A minibinder against an ArsR/SmtB family transcription factor

An aspartate stood out at this site, a negative charge on a helical face otherwise rich in leucine, isoleucine and valine. It belonged to the target, a metalloregulator ArsR/SmtB family transcription factor from an unclassified Spirosoma, possibly represented here by a single domain. The structures were computed, and every effect on binding came from calculation rather than measurement.

Target sequence: MPNLSIDRAADVLKAVAHPSRIRIVLALTQQASINVSSLQQQLQLEQSLLSQHLTKLKDKKILISQRQGSEIYYSLADPTVVDVLQLMLILTESKRKHRV

Starting binder, 93 residues: HDDFERLQARYLRELRRFAREVLDILDSDEFGRHFRDDDQEEEVRDFFRRFFRRYERALKSATSPAEADRIFRRLLNSSFILLGAAIILLNSN

The predicted pose of the binder on its target:
């Protein structure tokens, strides 16, 4: 049974603590599976930089990849990362609305 | 008599009990002290309510015991990750 998953939560938060990696995750919420060429075009990132971000997200099991012919497609391994992003937004933006 | 419907109903009861436990944790003194104000706490509570409602709908739509079990296991795992993330984010203030 998973304990309170602080270590996994930290891995997920670190993995999405980068604007390009947030944009990759958000693109995959809009389109369930996207190849590298389409991600590069959508995000306007150099292929080597995009590849580094995809590798980091895959290494943390946030993404999975599948080769189909000459293309590599990426998708979310588990949609929990989307929920973590929403929680991050709530907790970071709500801090600016102080009431005493 | 449908054994799957009884299993599904059991998972729904367990989900509702677990959701109450999570909301109680958010209201606890230890957790609640880290919220900036009542508005922030309510936003986090609403987030978890929406999260649990999404899984409730998924369980109601399940068509097999294996699917229901997979949905419930994902609910538990995601909840523990989300609670851990909330602790980290609140303590990084």
């Amino acid at each position: 049974m998973p304990n309170l998953s602080i270590d996994r939560a930290a891995d997920v938060l670190k993995a999405v603590a980068h604007p390009s990696r947030i944009r990759i995750v958000l693109a995959l919420t809009q389109q369930a599976s996207i190849n590298v060429s389409s991600l590069q075009q959508q995000l306007q990132l150099e292929q080597s930089l995009l590849s580094q971000h995809l590798t980091k997200l895959k290494d943390k099991k946030i993404l999975i990849s599948q080769r189909q012919g000459s293309e590599i497609y990426y998708s979310l391994a588990d949609p929990t990362v989307v929920d973590v992003l929403q929680l991050m937004l709530i907790l970071t933006e709500s801090k600016r609305k102080h009431r005493v | 008599h449908d054994d799957f419907e009884r299993l599904q109903a059991r998972y729904l009861r367990e989900l509702r009990r677990f959701a109450r436990e999570v909301l109680d944790i958010l209201d606890s003194d230890e957790f609640g002290r880290h919220f900036r104000d009542d508005d922030q706490e309510e936003e986090v509570r609403d987030f978890f309510r929406r999260f649990f409602r999404r899984y409730e709908r998924a369980l109601k739509s399940a068509t097999s015991p294996a699917e229901a079990d997979r949905i419930f296991r994902r609910l538990l795992n995601s909840s523990f990750i989300l609670l851990g993330a909330a602790i980290i984010l609140l303590n990084s203030n």

The aspartate, target D83, formed a salt bridge with binder R54. The binder's third and fourth helices lay against the target helix running from P79 to K95, and the fourth also reached target I6 to L13. Each variant was made by swapping binder residues in the running best, initially the starting design, and was compared with it.

The first swap, A19→K, replaced a helix 1 alanine that had no steady target contact. Predicted binding was about the same. The lysine found no partner either, and was not kept.

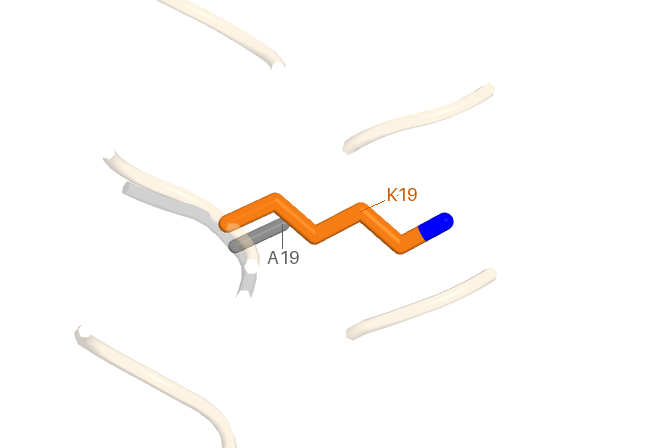
A19→K, with no target residue near enough to draw; close-ups show old side chains in gray, new ones in orange and target residues in blue. Each close-up shows one of several predicted models, with close polar atoms joined by dashes; the text counts only contacts that most of the models share.

L90→F enlarged a helix 4 residue that rested on target L91. The modelled interaction held level. The ring met the same leucine, and small gains nearby brought no net advantage, so the running best stayed.

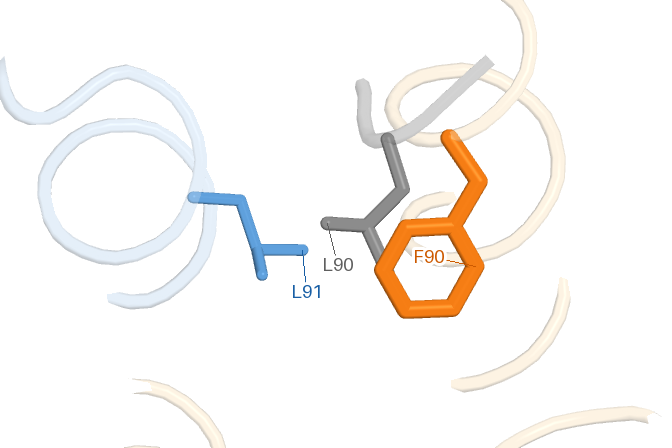
L90→F beside target L91.

S28→R, in a loop, and H34→K, in helix 2, replaced two residues without steady target contacts. This variant was predicted to bind better and became the running best. Neither new side chain engaged the target, but binder F35 settled on target L91, and binder R36 and Q40 hydrogen-bonded to the backbone of target E93 and I90. Those same contacts had appeared with L90→F to no benefit, so they did not explain the gain.

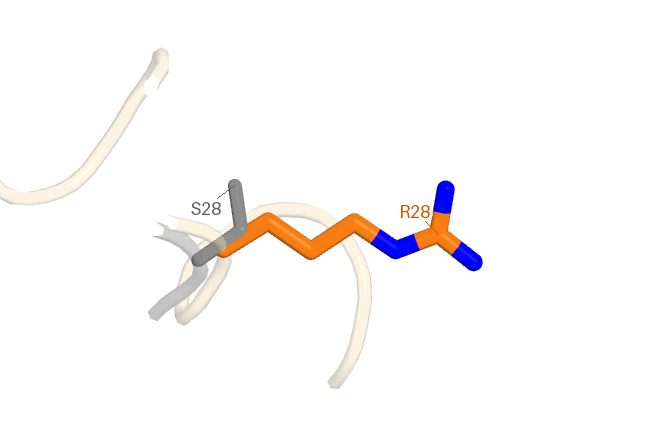
S28→R, with no target residue close enough to show.

N93→Q lengthened the binder's terminal residue, which only grazed target L91. Predicted stability hardly changed, and the swap was dropped. Glutamine made the same glancing contact, while binder Q40 lost its hydrogen bond.

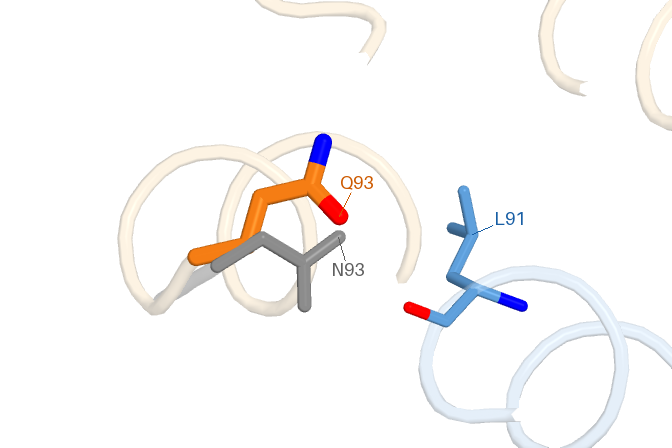
N93→Q near target L91.

The next variant combined R36→H, F51→H, L82→M and I88→A. On the target, the arginine had touched E93 and S94, the phenylalanine D83, the leucine D83, V84 and L87, and the isoleucine A9, A10 and L13. The variant was predicted to bind far worse and was discarded. No reliable bound arrangement emerged, so new contacts could not be read, nor any one swap blamed.

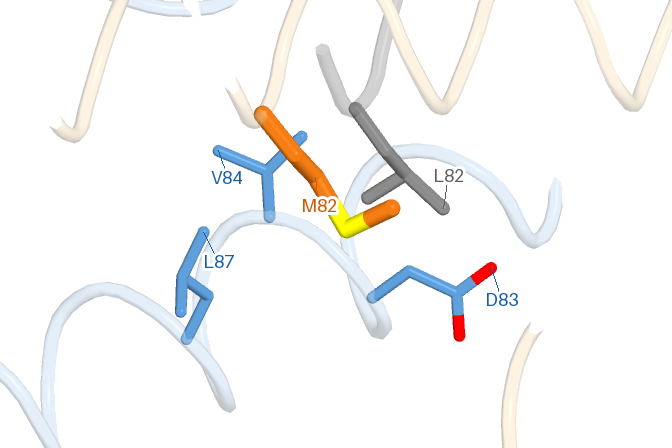
L82→M with target D83, V84 and L87.

F80→G removed a helix 4 ring that lay against target M1. The modelled interaction got stronger, making this the running best. The glycine formed a backbone-to-backbone hydrogen bond with target S5, and binder L83 and I87 gained contact with target L4. Removing the bulky side chain probably let the target's N-terminal tail lie close along the helix.

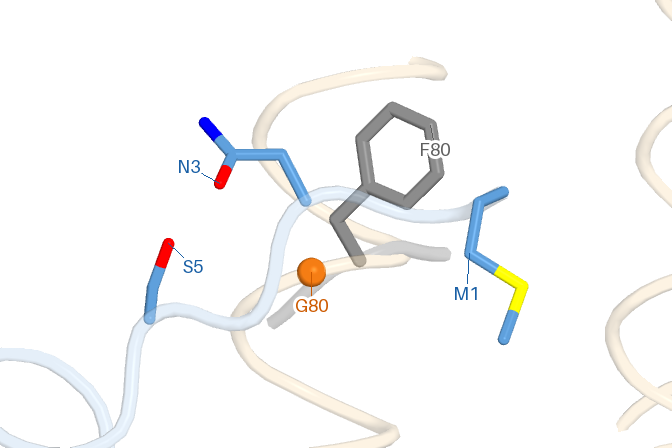
F80→G with target M1, N3 and S5.

I25→V, F47→L, G80→T and L89→E came together. I25 had brushed target M1, F47 in helix 3 had covered target D83, Q86, L87 and I90, and G80 had bonded to target S5. L89 in helix 4 had nestled among target L13, M88 and L91. The set was predicted to destabilize the complex greatly and was set aside. Valine met target M1, leucine missed D83, threonine traded the S5 bond for contact with N3 and L4, and glutamate lost M88. A charge among hydrophobic residues and a crowded tail were both plausible causes.

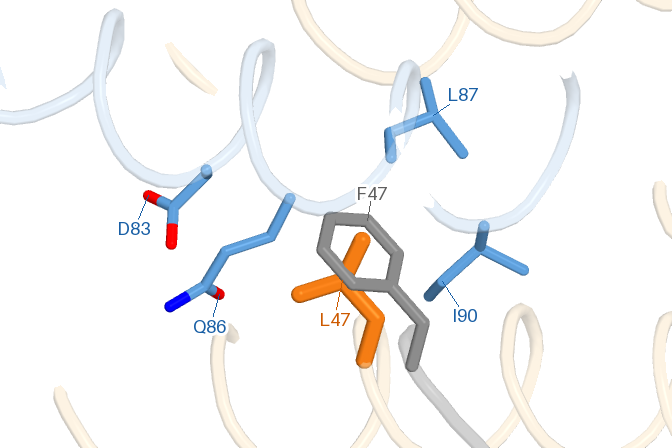
F47→L with target D83, Q86, L87 and I90.

I81→W enlarged a helix 4 residue touching target R8, A9 and T80, while N93→Y changed one with no steady contact. The pair was predicted to bind worse and was not retained. Tryptophan additionally reached target V12 and V84, and tyrosine stayed free. The large ring may have fitted poorly between the target helices despite touching more of them, though it was not tried alone.

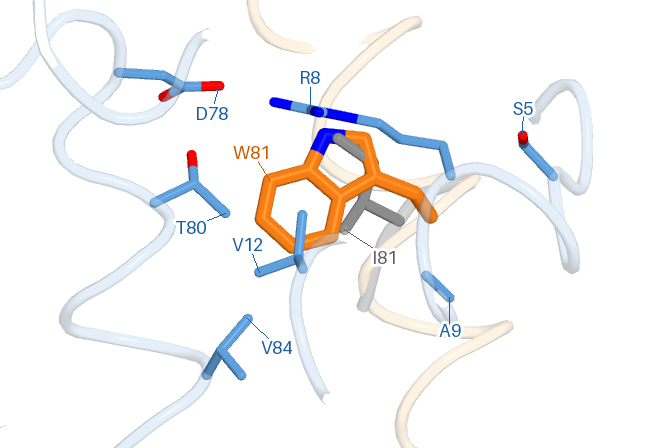
I81→W with target R8, A9, V12, T80 and V84 among the residues drawn.

E43→Q neutralized a helix 3 residue leaning on target I90, and F72→Y altered one away from the interface. The modelled interaction was essentially unchanged, as was the running best. Glutamine kept the contact and tyrosine made none, suggesting that the charge at position 43 mattered little.

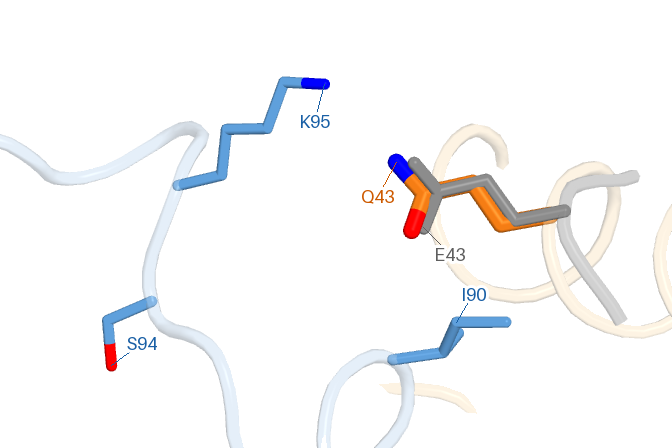
E43→Q with target I90, S94 and K95.

L89→N, made alone, replaced the leucine seated among target L13, M88 and L91. The modelled interaction got much weaker, and leucine stayed. Asparagine reached only L91, and binder F35 lost its contact there. This hydrophobic hollow evidently needed a nonpolar filling, since a short amide would leave space and be costly to strip of water. The same reasoning fitted the earlier glutamate.

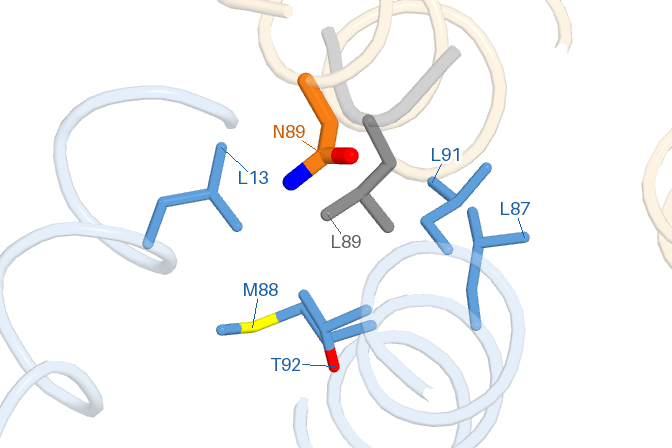
L89→N with target L13, L87, M88, L91 and T92.

R17→E and F18→L in helix 1 accompanied S78→G and I87→N in helix 4. On the target, R17 had grazed M1, F18 had touched P2, S78 had hydrogen-bonded to T80, and I87 had lain on L4 and I6. These swaps were predicted to stabilize the complex, and all were carried forward. Glutamate made no steady contact, leucine and asparagine kept their predecessors' partners, and glycine gave up the hydrogen bond. Binder R74 newly met target D78, which may have helped, but no single swap could be credited.

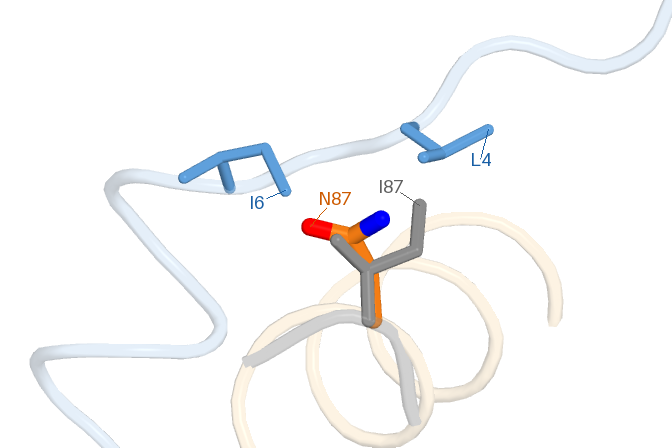
I87→N with target L4 and I6.

V44→I enlarged a helix 3 residue touching target L87 and L91, and A86→G trimmed a helix 4 residue that skimmed the same pair. Predicted binding worsened, so neither was kept. Isoleucine shifted from L87 to target I90, while glycine remained marginal. Either a poorer fit at position 44 or a helix loosened by glycine could have been responsible.

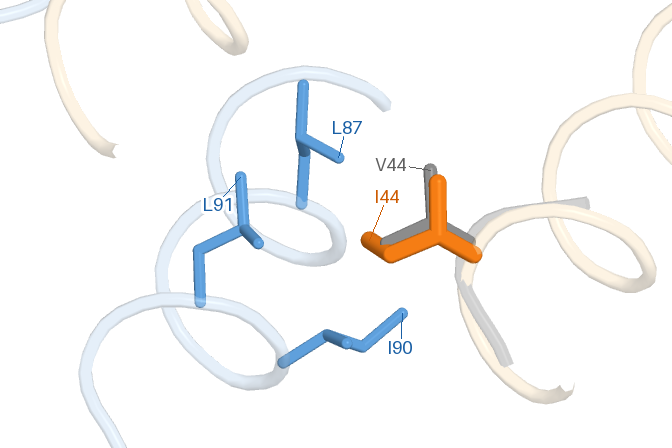
V44→I with target L87, I90 and L91.

Another variant joined E21→R, V22→A, R28→I and L82→V. E21 had bonded to the backbone of target M1 and, like V22, touched target P2. R28 had brushed target M1, and L82 had covered target D83, V84 and L87. The variant was predicted to bind about equally well and was not adopted. Arginine kept P2 but lost the bond, alanine and valine made only faint contacts, and isoleucine made none. The salt bridge from binder R74 to target D78 also vanished. The contacts did not explain why these losses were tolerated.

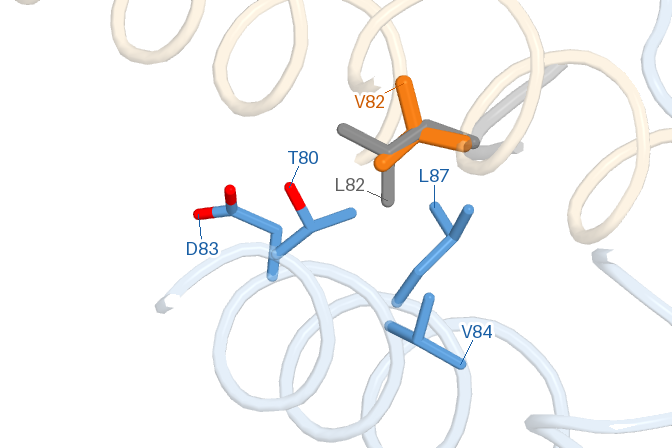
L82→V with target T80, D83, V84 and L87.

V22→L, F31→M, E43→D and A85→L changed residues that had, respectively, touched target P2, grazed L4, leaned on I90 and rested on L13. The complex was predicted to be strongly destabilized, and the running best stood. L22 kept its contact, M31 had none and D43 loosened its hold. L85 extended to target V84, L87 and M88, while binder F35, I81 and N87 each lost a contact. Leucine may have wedged apart a tight spot suited to alanine, although the other swaps could have contributed.

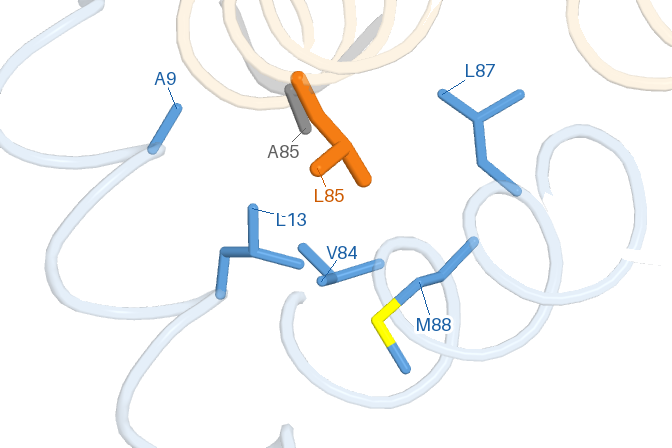
A85→L with target A9, L13, V84, L87 and M88.

R28→A shortened the loop arginine that brushed target M1. Predicted binding was little affected, and arginine was retained. Alanine had no steady contact, so the arginine appeared dispensable in this design.

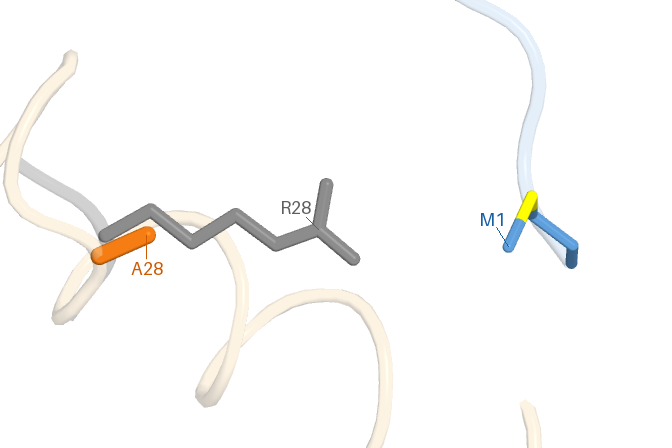
R28→A near target M1.

I88→A, now alone, cut back the helix 4 residue spanning target A9, A10 and L13. The modelled interaction weakened, and the swap was rejected. Alanine scarcely reached L13, and binder N87 lost target I6. The target's small alanines probably left a shallow surface that needed a larger hydrophobic partner.

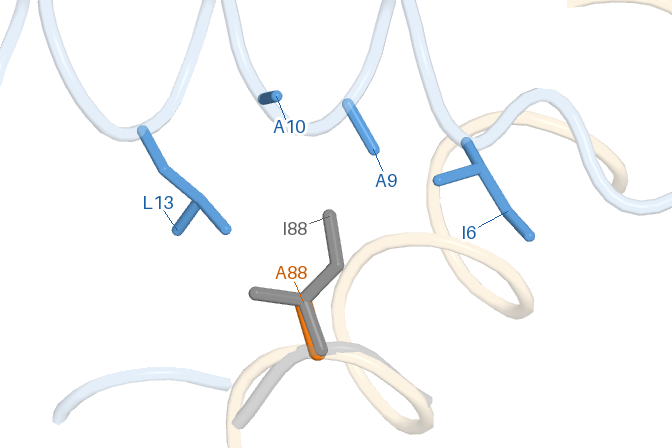
I88→A with target I6, A9, A10 and L13.

F35→T replaced the loop ring lying on target L91. This variant was predicted to bind worse and went no further. Threonine made no steady contact, and the hydrogen bonds from binder R36 and Q40 disappeared. A new bond from binder D37 to target H98 did not compensate. The ring likely both covered L91 and positioned the loop.

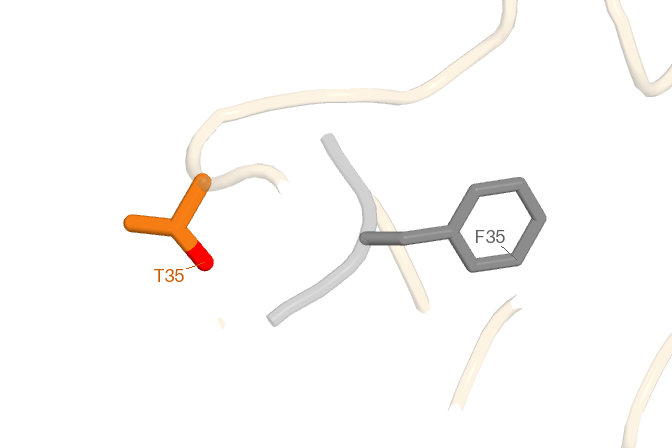
F35→T, with the old binder laid onto the new pose and no target residue near enough to draw.

E17→G and R73→N altered helix 1 and helix 4 residues without steady target contacts. The modelled interaction stayed much the same. Both replacements also remained clear of the target, and neither was kept.

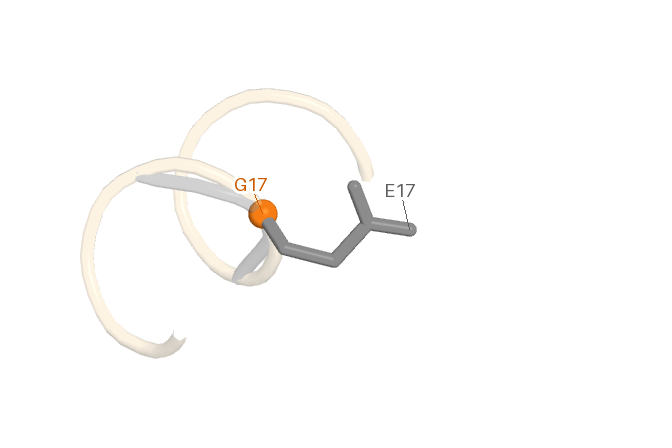
E17→G, with no target residue within drawing range.

I25→V shortened a residue on target P2, and F51→M replaced the helix 3 ring against target D83. Predicted binding again held steady, leaving the running best in place. Valine kept its contact and methionine only skimmed the aspartate, suggesting that the ring was not essential.

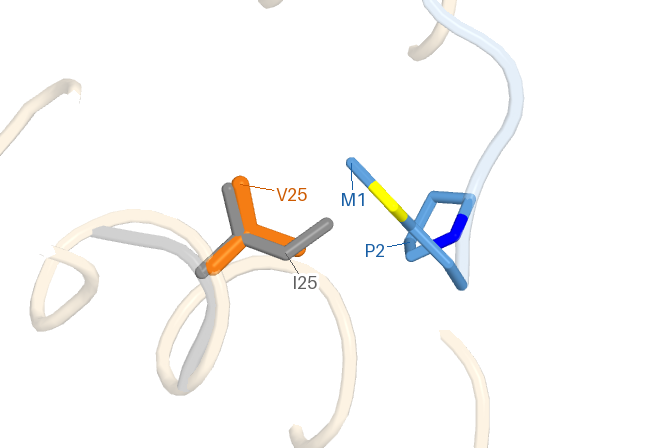
I25→V with target M1 and P2.

The best design overall carried R17→E, F18→L, S28→R, H34→K, S78→G, F80→G and I87→N. It was predicted to bind far better than the start, with a confidently modelled interface.

Final binder: HDDFERLQARYLRELRELAREVLDILDRDEFGRKFRDDDQEEEVRDFFRRFFRRYERALKSATSPAEADRIFRRLLNGSGILLGAANILLNSN

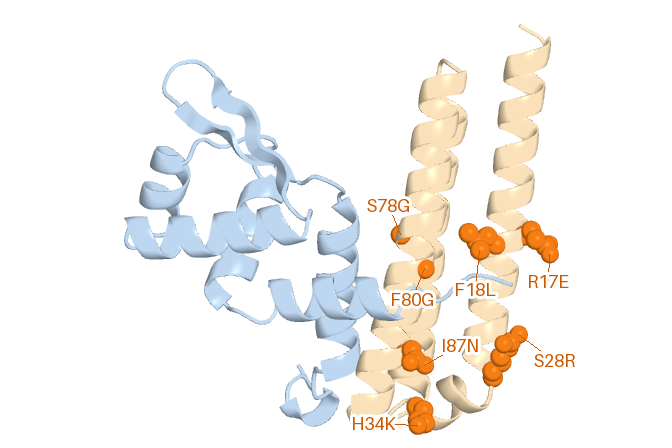
The final complex, with the target pale blue, the binder pale orange and side chains that differ from the start as orange spheres.

For this target, the predictions favored hydrophobic side chains of matched size: binder L89 among target L13, M88 and L91, binder I88 over target A9, A10 and L13, and binder F35 on target L91. They also favored glycine at binder position 80, where the backbone could bond to target S5. Grouped swaps argued more tentatively for keeping binder V44, F47, I81, A85 and A86. Binder R54 and R74 paired with target D83 and D78, although the first was never swapped and the second bridge was lost in one variant without predicted cost. The changes to avoid were polar or charged residues at binder position 89, small ones at 35 and 88, and probably added bulk at 80, 81 and 85.